Engineer: The starting design is a nanobody against an ArnR1-like winged helix-turn-helix domain-containing protein from Thermoplasmata.

Target: MAKRPISAFDSTYVFPILKRVLVQGEVKLDDLVDIGKYNTLCPRMDMLVENGILNVAFRRTGRQCKIYTLTRRGFNLISALILSDSIFSDTLDITDSELKELLKPIMKHTRYASYAE

Starting nanobody: EVQLVESGGGQVETGGSLRLSCQASGSISGIVSMAWFRQRPGKEREFVATIYIGDGSTTYGSSVKGRFTISRDNAKSTVYLQMNSLKPEDTAVYYCYAHGVDGRSWGQGTQVTVSS

The predicted pose of the binder on its target:
């Protein structure tokens, strides 16, 4: 399935969802009811699974229950989003030179990897 | 909130080795990266190493690459800095740094002294 660019995400729901999955390790839709209603959350969970950001599994208790976890790509995405949020709010408490060093591992996966070295 | 406590600093002869530890506590499940910085006497703070918790990717400062190794305990949010082939210019206060959901945290620092 073709991946959609990050511009297709909305930060009102996607960012809080991914933070919750990071902190809890795994989530069910009931864990997310403070973020949004079922009709709002389900399409976003489906989109995150389709884009390889979340894994979904079914708990076998006689009644299907979807359990969501972060993929490796998902962990990298939420790490970048949290870092970006901290850059915007100027809360990292490091210099620009130090920030460049912290960014290098993330940049290894782009055509600009040699520039980051 | 995340609290960081460094340990393992001390005095060692040139060519020796030390292993620093940084133990995180509090909201540790939200940590996405941890790093080491150091400040040598009379110098500005400099970057030493970083590790991303999810994929384990690392980067090192040019002055320590090949001699220092950052690693992590999978069961705990403890990060290590293995320092080999130590030189007098590695003498510094070493600081642990963490970043994640709760923002960033600094440790108090641990002194490393390399004698000739």
């Amino acid at each position: 399935m073709a991946k959609r660019p990050i511009s297709a995400f909305d930060s009102t729901y996607v960012f809080p969802i991914l933070k919750r999955v990071l902190v809890q390790g795994e989530v069910k839709l009931d864990d997310l009811v403070d973020i949004g209603k079922y009709n709002t959350l389900c399409p976003r969970m489906d989109m995150l699974v389709e884009n390889g950001i979340l894994n979904v599994a079914f708990r076998r208790t006689g009644r299907q229950c979807k359990i969501y976890t972060l993929t490796r790509r998902g962990f990298n995405l939420i790490s970048a989003l949290i870092l970006s949020d901290s850059i915007f709010s100027d809360t990292l408490d490091i210099t620009d030179s130090e920030l460049k060093e912290l960014l290098k591992p993330i940049m290894k996966h782009t055509r600009y990897a040699s520039y980051a070295e | 909130e995340v609290q960081l406590v460094e340990s393992g600093g001390g005095q060692v002869e040139t060519g020796g080795s030390l292993r620093l530890s940084c133990q995180a506590s509090g909201s540790i499940s939200g940590i996405v990266s941890m790093a080491w910085f150091r400040q040598r006497p009379g110098k500005e703070r400099e970057f030493v190493a970083t590790i991303y918790i999810g994929d384990g990717s690392t980067t090192y400062g040019s002055s320590v690459k090949g001699r220092f190794t950052i690693s992590r305990d999978n069961a705990k949010s403890t990060v290590y800095l293995q320092m080999n082939s130590l030189k007098p210019e590695d003498t510094a206060v070493y600081y642990c740094y963490a970043h994640g959901v709760d923002g960033r945290s600094w440790g108090q620092g641990t002194q490393v002294t390399v004698s000739s």

How does it sit?

Analyst: All structures and outcomes here are computed, not measured. Numbering runs sequentially along each chain, without an antibody scheme. CDR1 meets target Val23 and Ser79, CDR2 lies along the helix around target Pro105, and CDR3 reaches target helix residues such as Leu83 and the loop from Leu92 to Ile94. The framework joins in: binder Arg45 forms a salt bridge with target Glu98, Phe47 rests on target Glu101 and Leu102, and Trp106 hydrogen-bonds to target Asp93.

Engineer: With that as the baseline, what about Ser33His in CDR1? The serine has no consistent contact with the target.

Analyst: The candidate ranks far lower, with no reliable bound pose. Lost contacts cannot explain this, but an imidazole ring may need more room than the site offers.

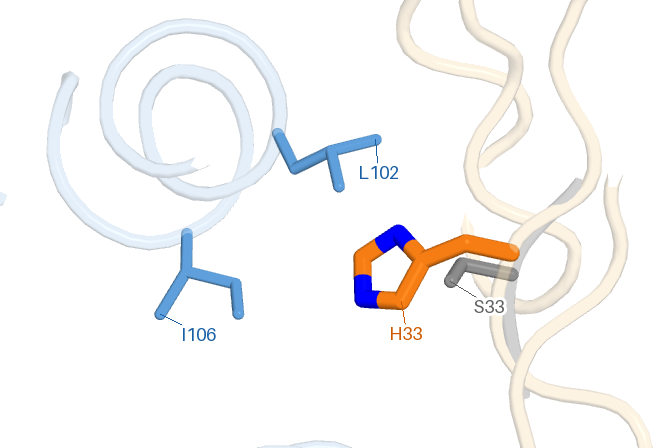
Ser33His near target Leu102 and Ile106, with the old side chain gray, the new one orange and target residues blue. Dashes in these pictures mark polar contacts in a single prediction; the text counts only contacts that most of the models share.

Engineer: Also in CDR1, Gly30 only grazes target Leu22 and Val23. How does Gly30Asp fare?

Analyst: It is a much poorer predicted binder and cannot be placed with confidence. A carboxylate probably sits badly beside those hydrophobic residues, and the loop may need glycine's backbone freedom.

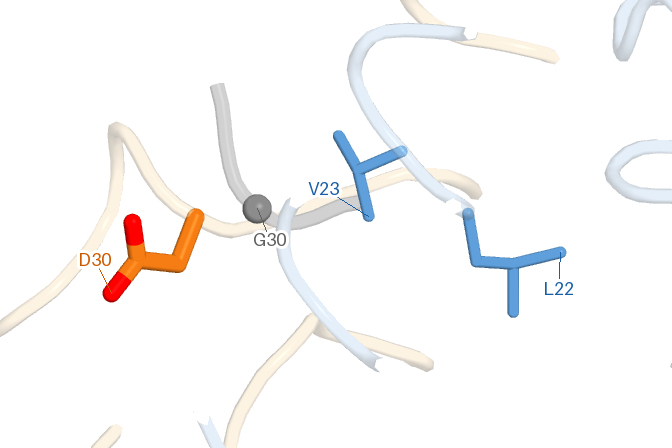
Gly30Asp beside target Leu22 and Val23.

Engineer: Its neighbor Ser29 lies against target Val23 and hydrogen-bonds to that residue's backbone. What does Ser29Tyr do?

Analyst: It underperforms badly in silico, leaving the binding mode uncertain. Tyrosine keeps a hydroxyl, but likely holds it too far out to reproduce serine's short-range bond.

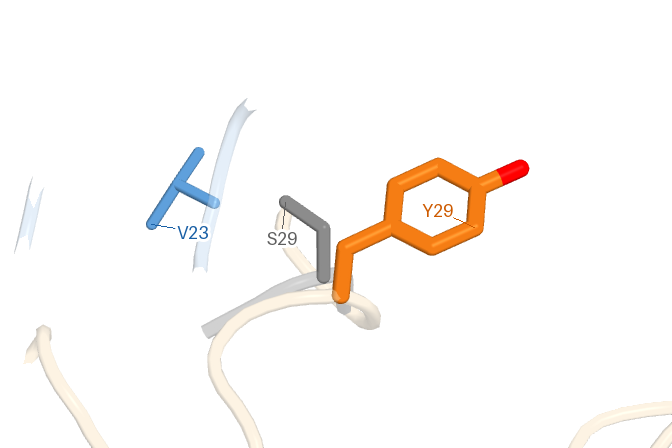
Ser29Tyr with target Val23.

Engineer: In CDR3, Tyr97 hydrogen-bonds to the backbone of target Leu92 and presses on Ile94. And Tyr97Gly?

Analyst: That is predicted to weaken binding greatly, and no dependable pose emerges. Glycine offers neither ring nor hydroxyl, so a hold on the target loop is presumably lost.

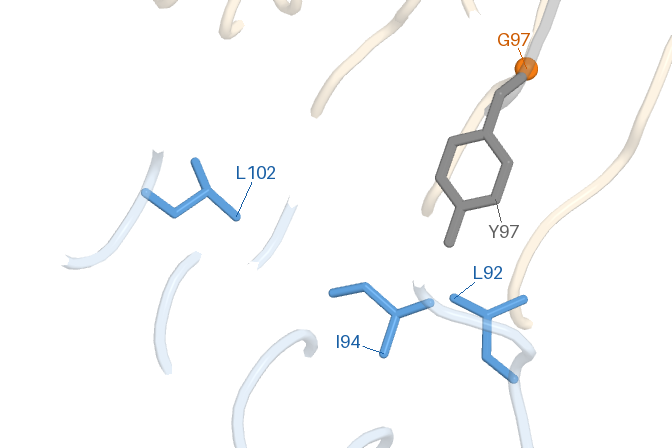
Tyr97Gly with target Leu92, Ile94 and Leu102.

Engineer: Asp55 in CDR2 rests against target Arg72. What happens with Asp55Met?

Analyst: The candidate ranks lower. Methionine lies against target Asn76 instead, while binder Thr58 loses its backbone hydrogen bond to target Lys108 and binder Thr59 leaves target Lys104. The longer side chain may nudge CDR2 out of position.

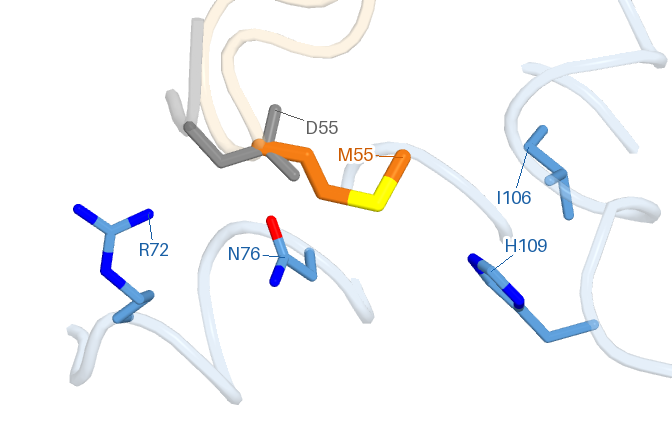
Asp55Met among target Arg72, Asn76, Ile106 and His109.

Engineer: Returning to the serine that bonds to the backbone of target Val23, how about Ser29Trp?

Analyst: Predicted binding is far weaker, with no credible docked arrangement. Together with the tyrosine result, this suggests that a small polar side chain fits against Val23 where a large aromatic does not.

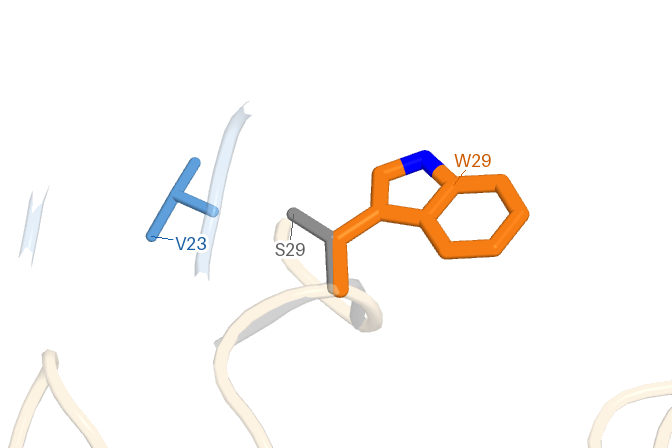
Ser29Trp next to target Val23.

Engineer: Tyr52 in CDR2 hydrogen-bonds to the backbone of target Leu102 and packs against Pro105 and Ile106. What about Tyr52Ile?

Analyst: It ranks far below the baseline, and its placement is unresolved. Isoleucine is hydrophobic, but its short, branched side chain probably cannot span the site, and it has no group to make that bond.

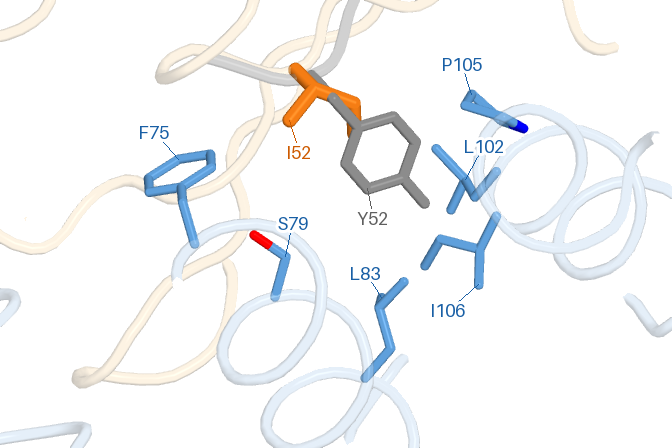
Tyr52Ile with target Phe75, Ser79, Leu83, Leu102, Pro105 and Ile106.

Engineer: And Tyr52Phe, which keeps the ring that lies on target Pro105 and Ile106?

Analyst: This too is a much poorer predicted binder, without a trustworthy pose. Only the hydroxyl is removed, which points to the hydrogen bond with target Leu102 as an important anchor.

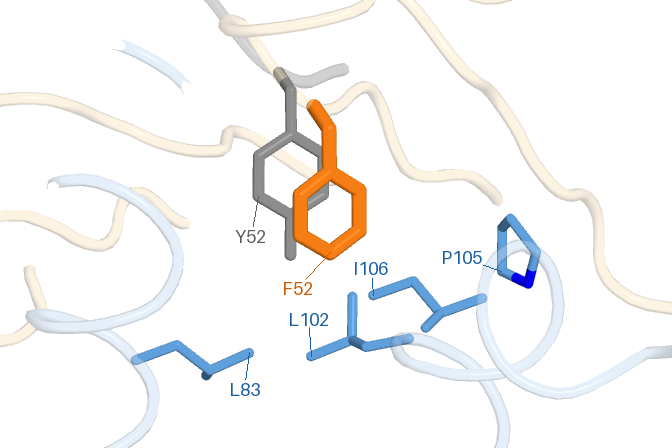
Tyr52Phe beside target Leu83, Leu102, Pro105 and Ile106.

Engineer: Val32 in CDR1 sits against target Ser79. How does Val32Asn compare?

Analyst: It is predicted to destabilize the complex severely, and no pose stands out. Although target Ser79 is polar, the surroundings include Leu22, Phe75 and Ile82, so an amide may shed its water without finding enough partners.

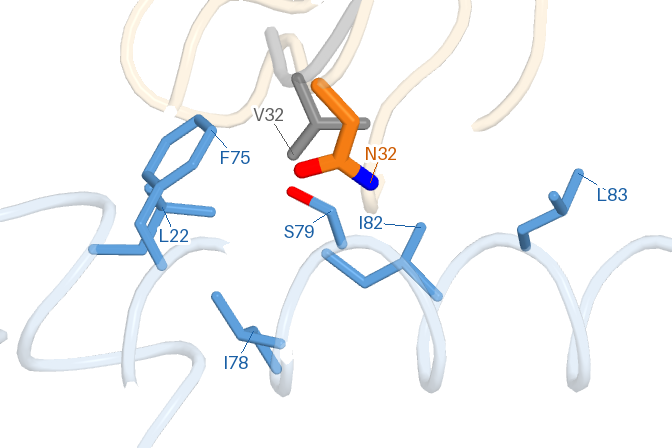
Val32Asn, laid onto the earlier design's pose, with target Leu22, Phe75, Ile78, Ser79, Ile82 and Leu83.

Engineer: What if Tyr52Glu puts an acid where the tyrosine meets target Leu102, Pro105 and Ile106?

Analyst: The candidate underperforms by a wide margin in silico and has no convincing pose. A carboxylate cannot donate a hydrogen bond to a backbone carbonyl, and burying its charge among nonpolar residues is likely costly.

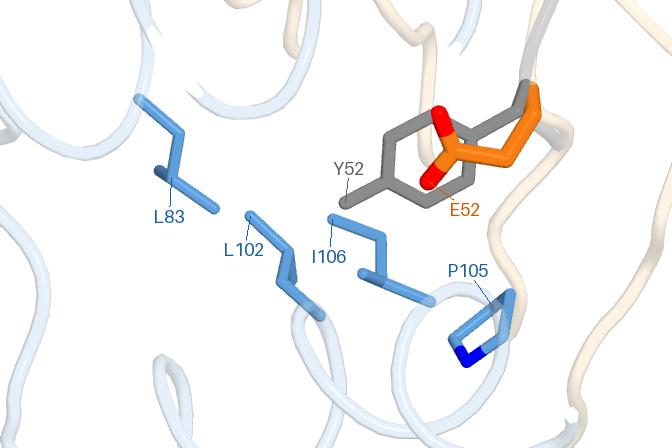
Tyr52Glu, laid onto the earlier design's pose, near target Leu83, Leu102, Pro105 and Ile106.

Engineer: Tyr52Met offers that same patch a flexible, nonpolar chain. What is the result?

Analyst: It ranks much lower, again with the pose in doubt. Every replacement here gives up the phenolic hydroxyl, and hydrophobic bulk apparently cannot compensate.

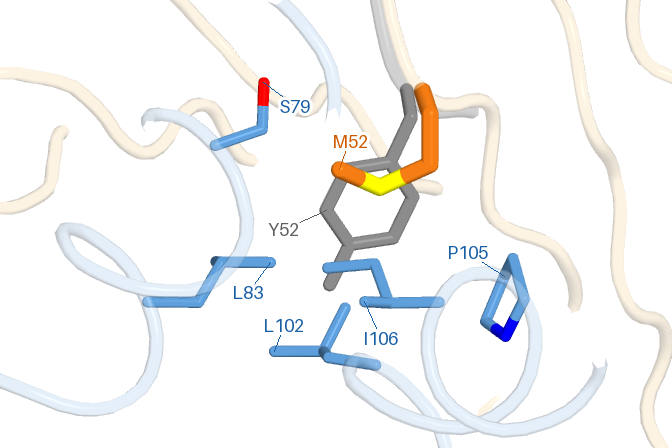
Tyr52Met among target Ser79, Leu83, Leu102, Pro105 and Ile106.

Engineer: Thr58 in CDR2 hydrogen-bonds through its backbone to target Lys108. What does Thr58Asp give?

Analyst: It outperforms the starting design in silico and becomes the baseline. Asp58 keeps the same backbone bond, so its contacts do not explain the gain. A negative charge may suit a helix carrying target Lys104 and Lys108, though the aspartate shows no salt bridge.

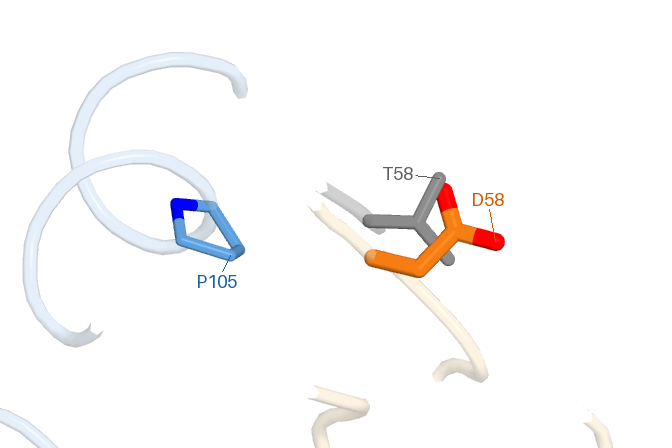
Thr58Asp near target Pro105.

Engineer: In this baseline, Asp55 forms a salt bridge with target Arg72 and touches Phe75. What about Asp55Ser?

Analyst: The replacement is predicted to strengthen binding, so the baseline now carries Thr58Asp/Asp55Ser. Serine gives up the salt bridge but stays against target Phe75, and binder Tyr52 gains packing on target Leu102. Considering methionine's result on the earlier baseline, small size may matter more than charge here, letting CDR2 settle closer.

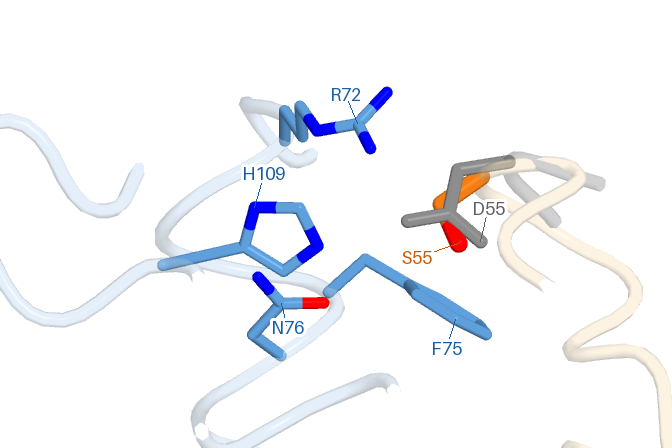
Asp55Ser with target Arg72, Phe75, Asn76 and His109.

Engineer: Tyr97 still bonds to the backbone of target Leu92 and lies on Ile94. How does Tyr97His do?

Analyst: It is a far poorer predicted binder, and its position on the target is unclear. Histidine is aromatic and can donate a hydrogen bond, but is shorter. As with glycine, the likely problem is losing tyrosine's reach and surface.

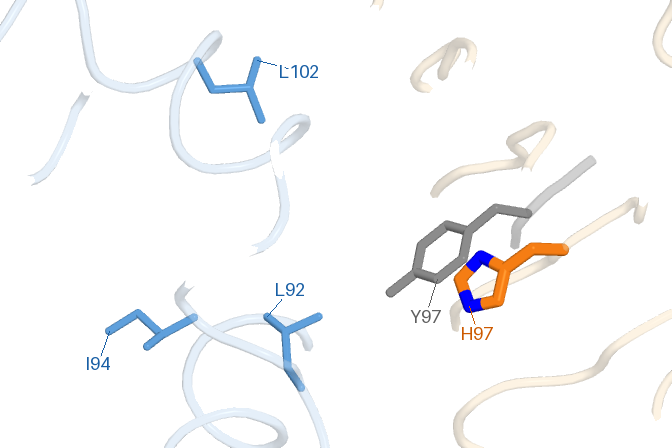
Tyr97His beside target Leu92, Ile94 and Leu102.

Engineer: His99 in CDR3 nestles among target Ile82, Leu83, Ser86 and Leu92, hydrogen-bonding to Ser86. And His99Ser?

Analyst: Its rank drops steeply, with no well-defined complex. Serine can hydrogen-bond, but is probably too small to fill that largely hydrophobic hollow and reach target Ser86.

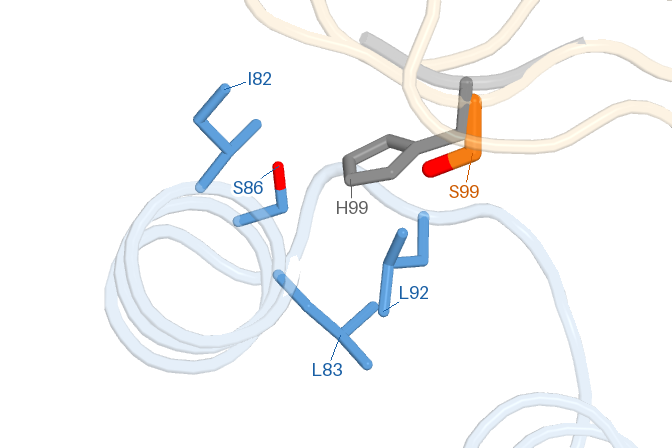
His99Ser, laid onto the earlier design's pose, with target Ile82, Leu83, Ser86 and Leu92.

Engineer: Ser33 still makes no lasting target contact. What does Ser33His do on the current baseline?

Analyst: Once more it underperforms heavily in silico and yields no reliable pose. The same result in both backgrounds suggests a local constraint, perhaps crowding or an altered CDR1 shape.

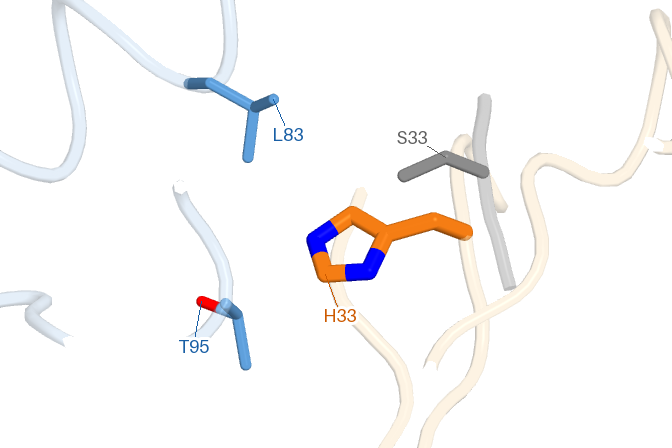
Ser33His with target Leu83 and Thr95.

Engineer: Ile53 in CDR2 just brushes target Phe75. How about Ile53Asp?

Analyst: It is predicted to destabilize the complex substantially. The aspartate also makes only glancing contact, but binder Tyr52 and Ser55 both lose their packing on target Phe75. Isoleucine may support its neighbors in a way that a charge beside this ring cannot.

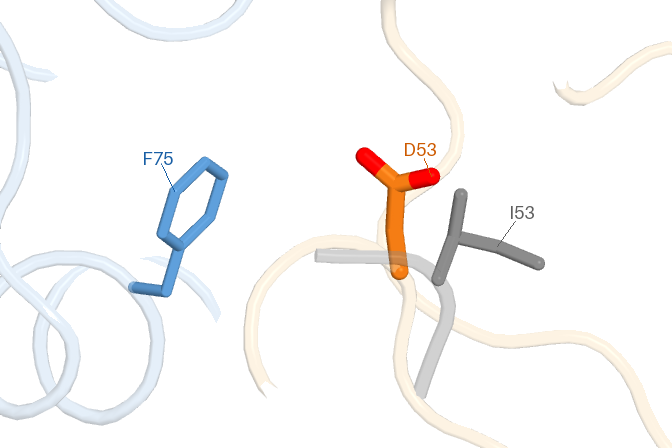
Ile53Asp next to target Phe75.

Engineer: Thr50, also in CDR2, rests on target Pro105. What happens with Thr50Asn?

Analyst: The candidate ranks lower, so the baseline stays. Asparagine contacts target Leu102 instead, and binder Tyr52 loses its packing there, while the backbone of binder Ser55 gains a hydrogen bond to target Arg72. That bond seemingly does not repay the disturbed nonpolar contacts.

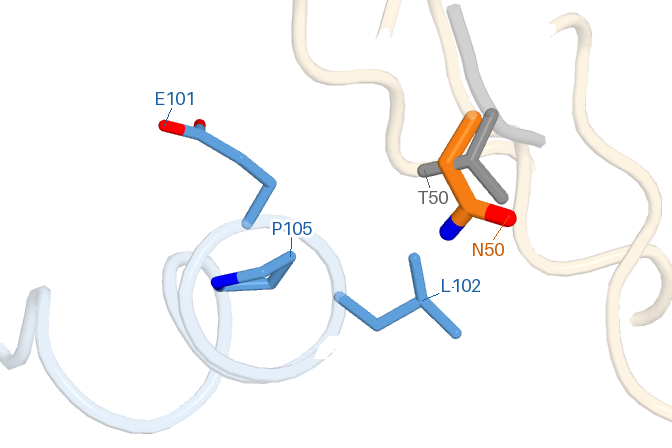
Thr50Asn near target Glu101, Leu102 and Pro105.

Engineer: Which design comes out best overall?

Analyst: The one carrying Asp55Ser/Thr58Asp, which ranks far above the start, with moderate confidence in its predicted interface.

Final nanobody: EVQLVESGGGQVETGGSLRLSCQASGSISGIVSMAWFRQRPGKEREFVATIYIGSGSDTYGSSVKGRFTISRDNAKSTVYLQMNSLKPEDTAVYYCYAHGVDGRSWGQGTQVTVSS

In this model, binder Tyr52 also reaches target Phe75 and Ser79, and binder Ser57 hydrogen-bonds to target Arg72 and His109. Asp58 no longer shows a steady target contact, so its benefit remains unexplained.

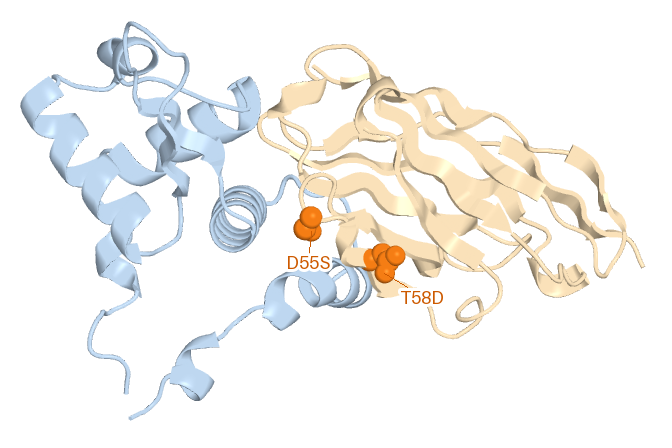
The whole final complex, with the target pale blue, the binder pale orange and side chains that differ from the start as orange spheres.

Engineer: So what does this target want from a binder?

Analyst: The predictions favor side chains that combine close packing with a well-placed hydrogen bond: Tyr52 to the backbone of target Leu102, Tyr97 to the backbone of target Leu92, His99 to target Ser86, and Ser29 to the backbone of target Val23. Around them, they favor small residues at binder positions 30 and 33, nonpolar ones at 32 and 53, threonine at 50, serine at 55 and aspartate at 58. Binder Arg45 and Arg104 pair with target Glu98 and Asp93, respectively, though no candidate tests them. The predictions argue against adding bulk to CDR1, putting charges or amides against hydrophobic patches, and shortening the anchoring side chains, even by a single hydroxyl.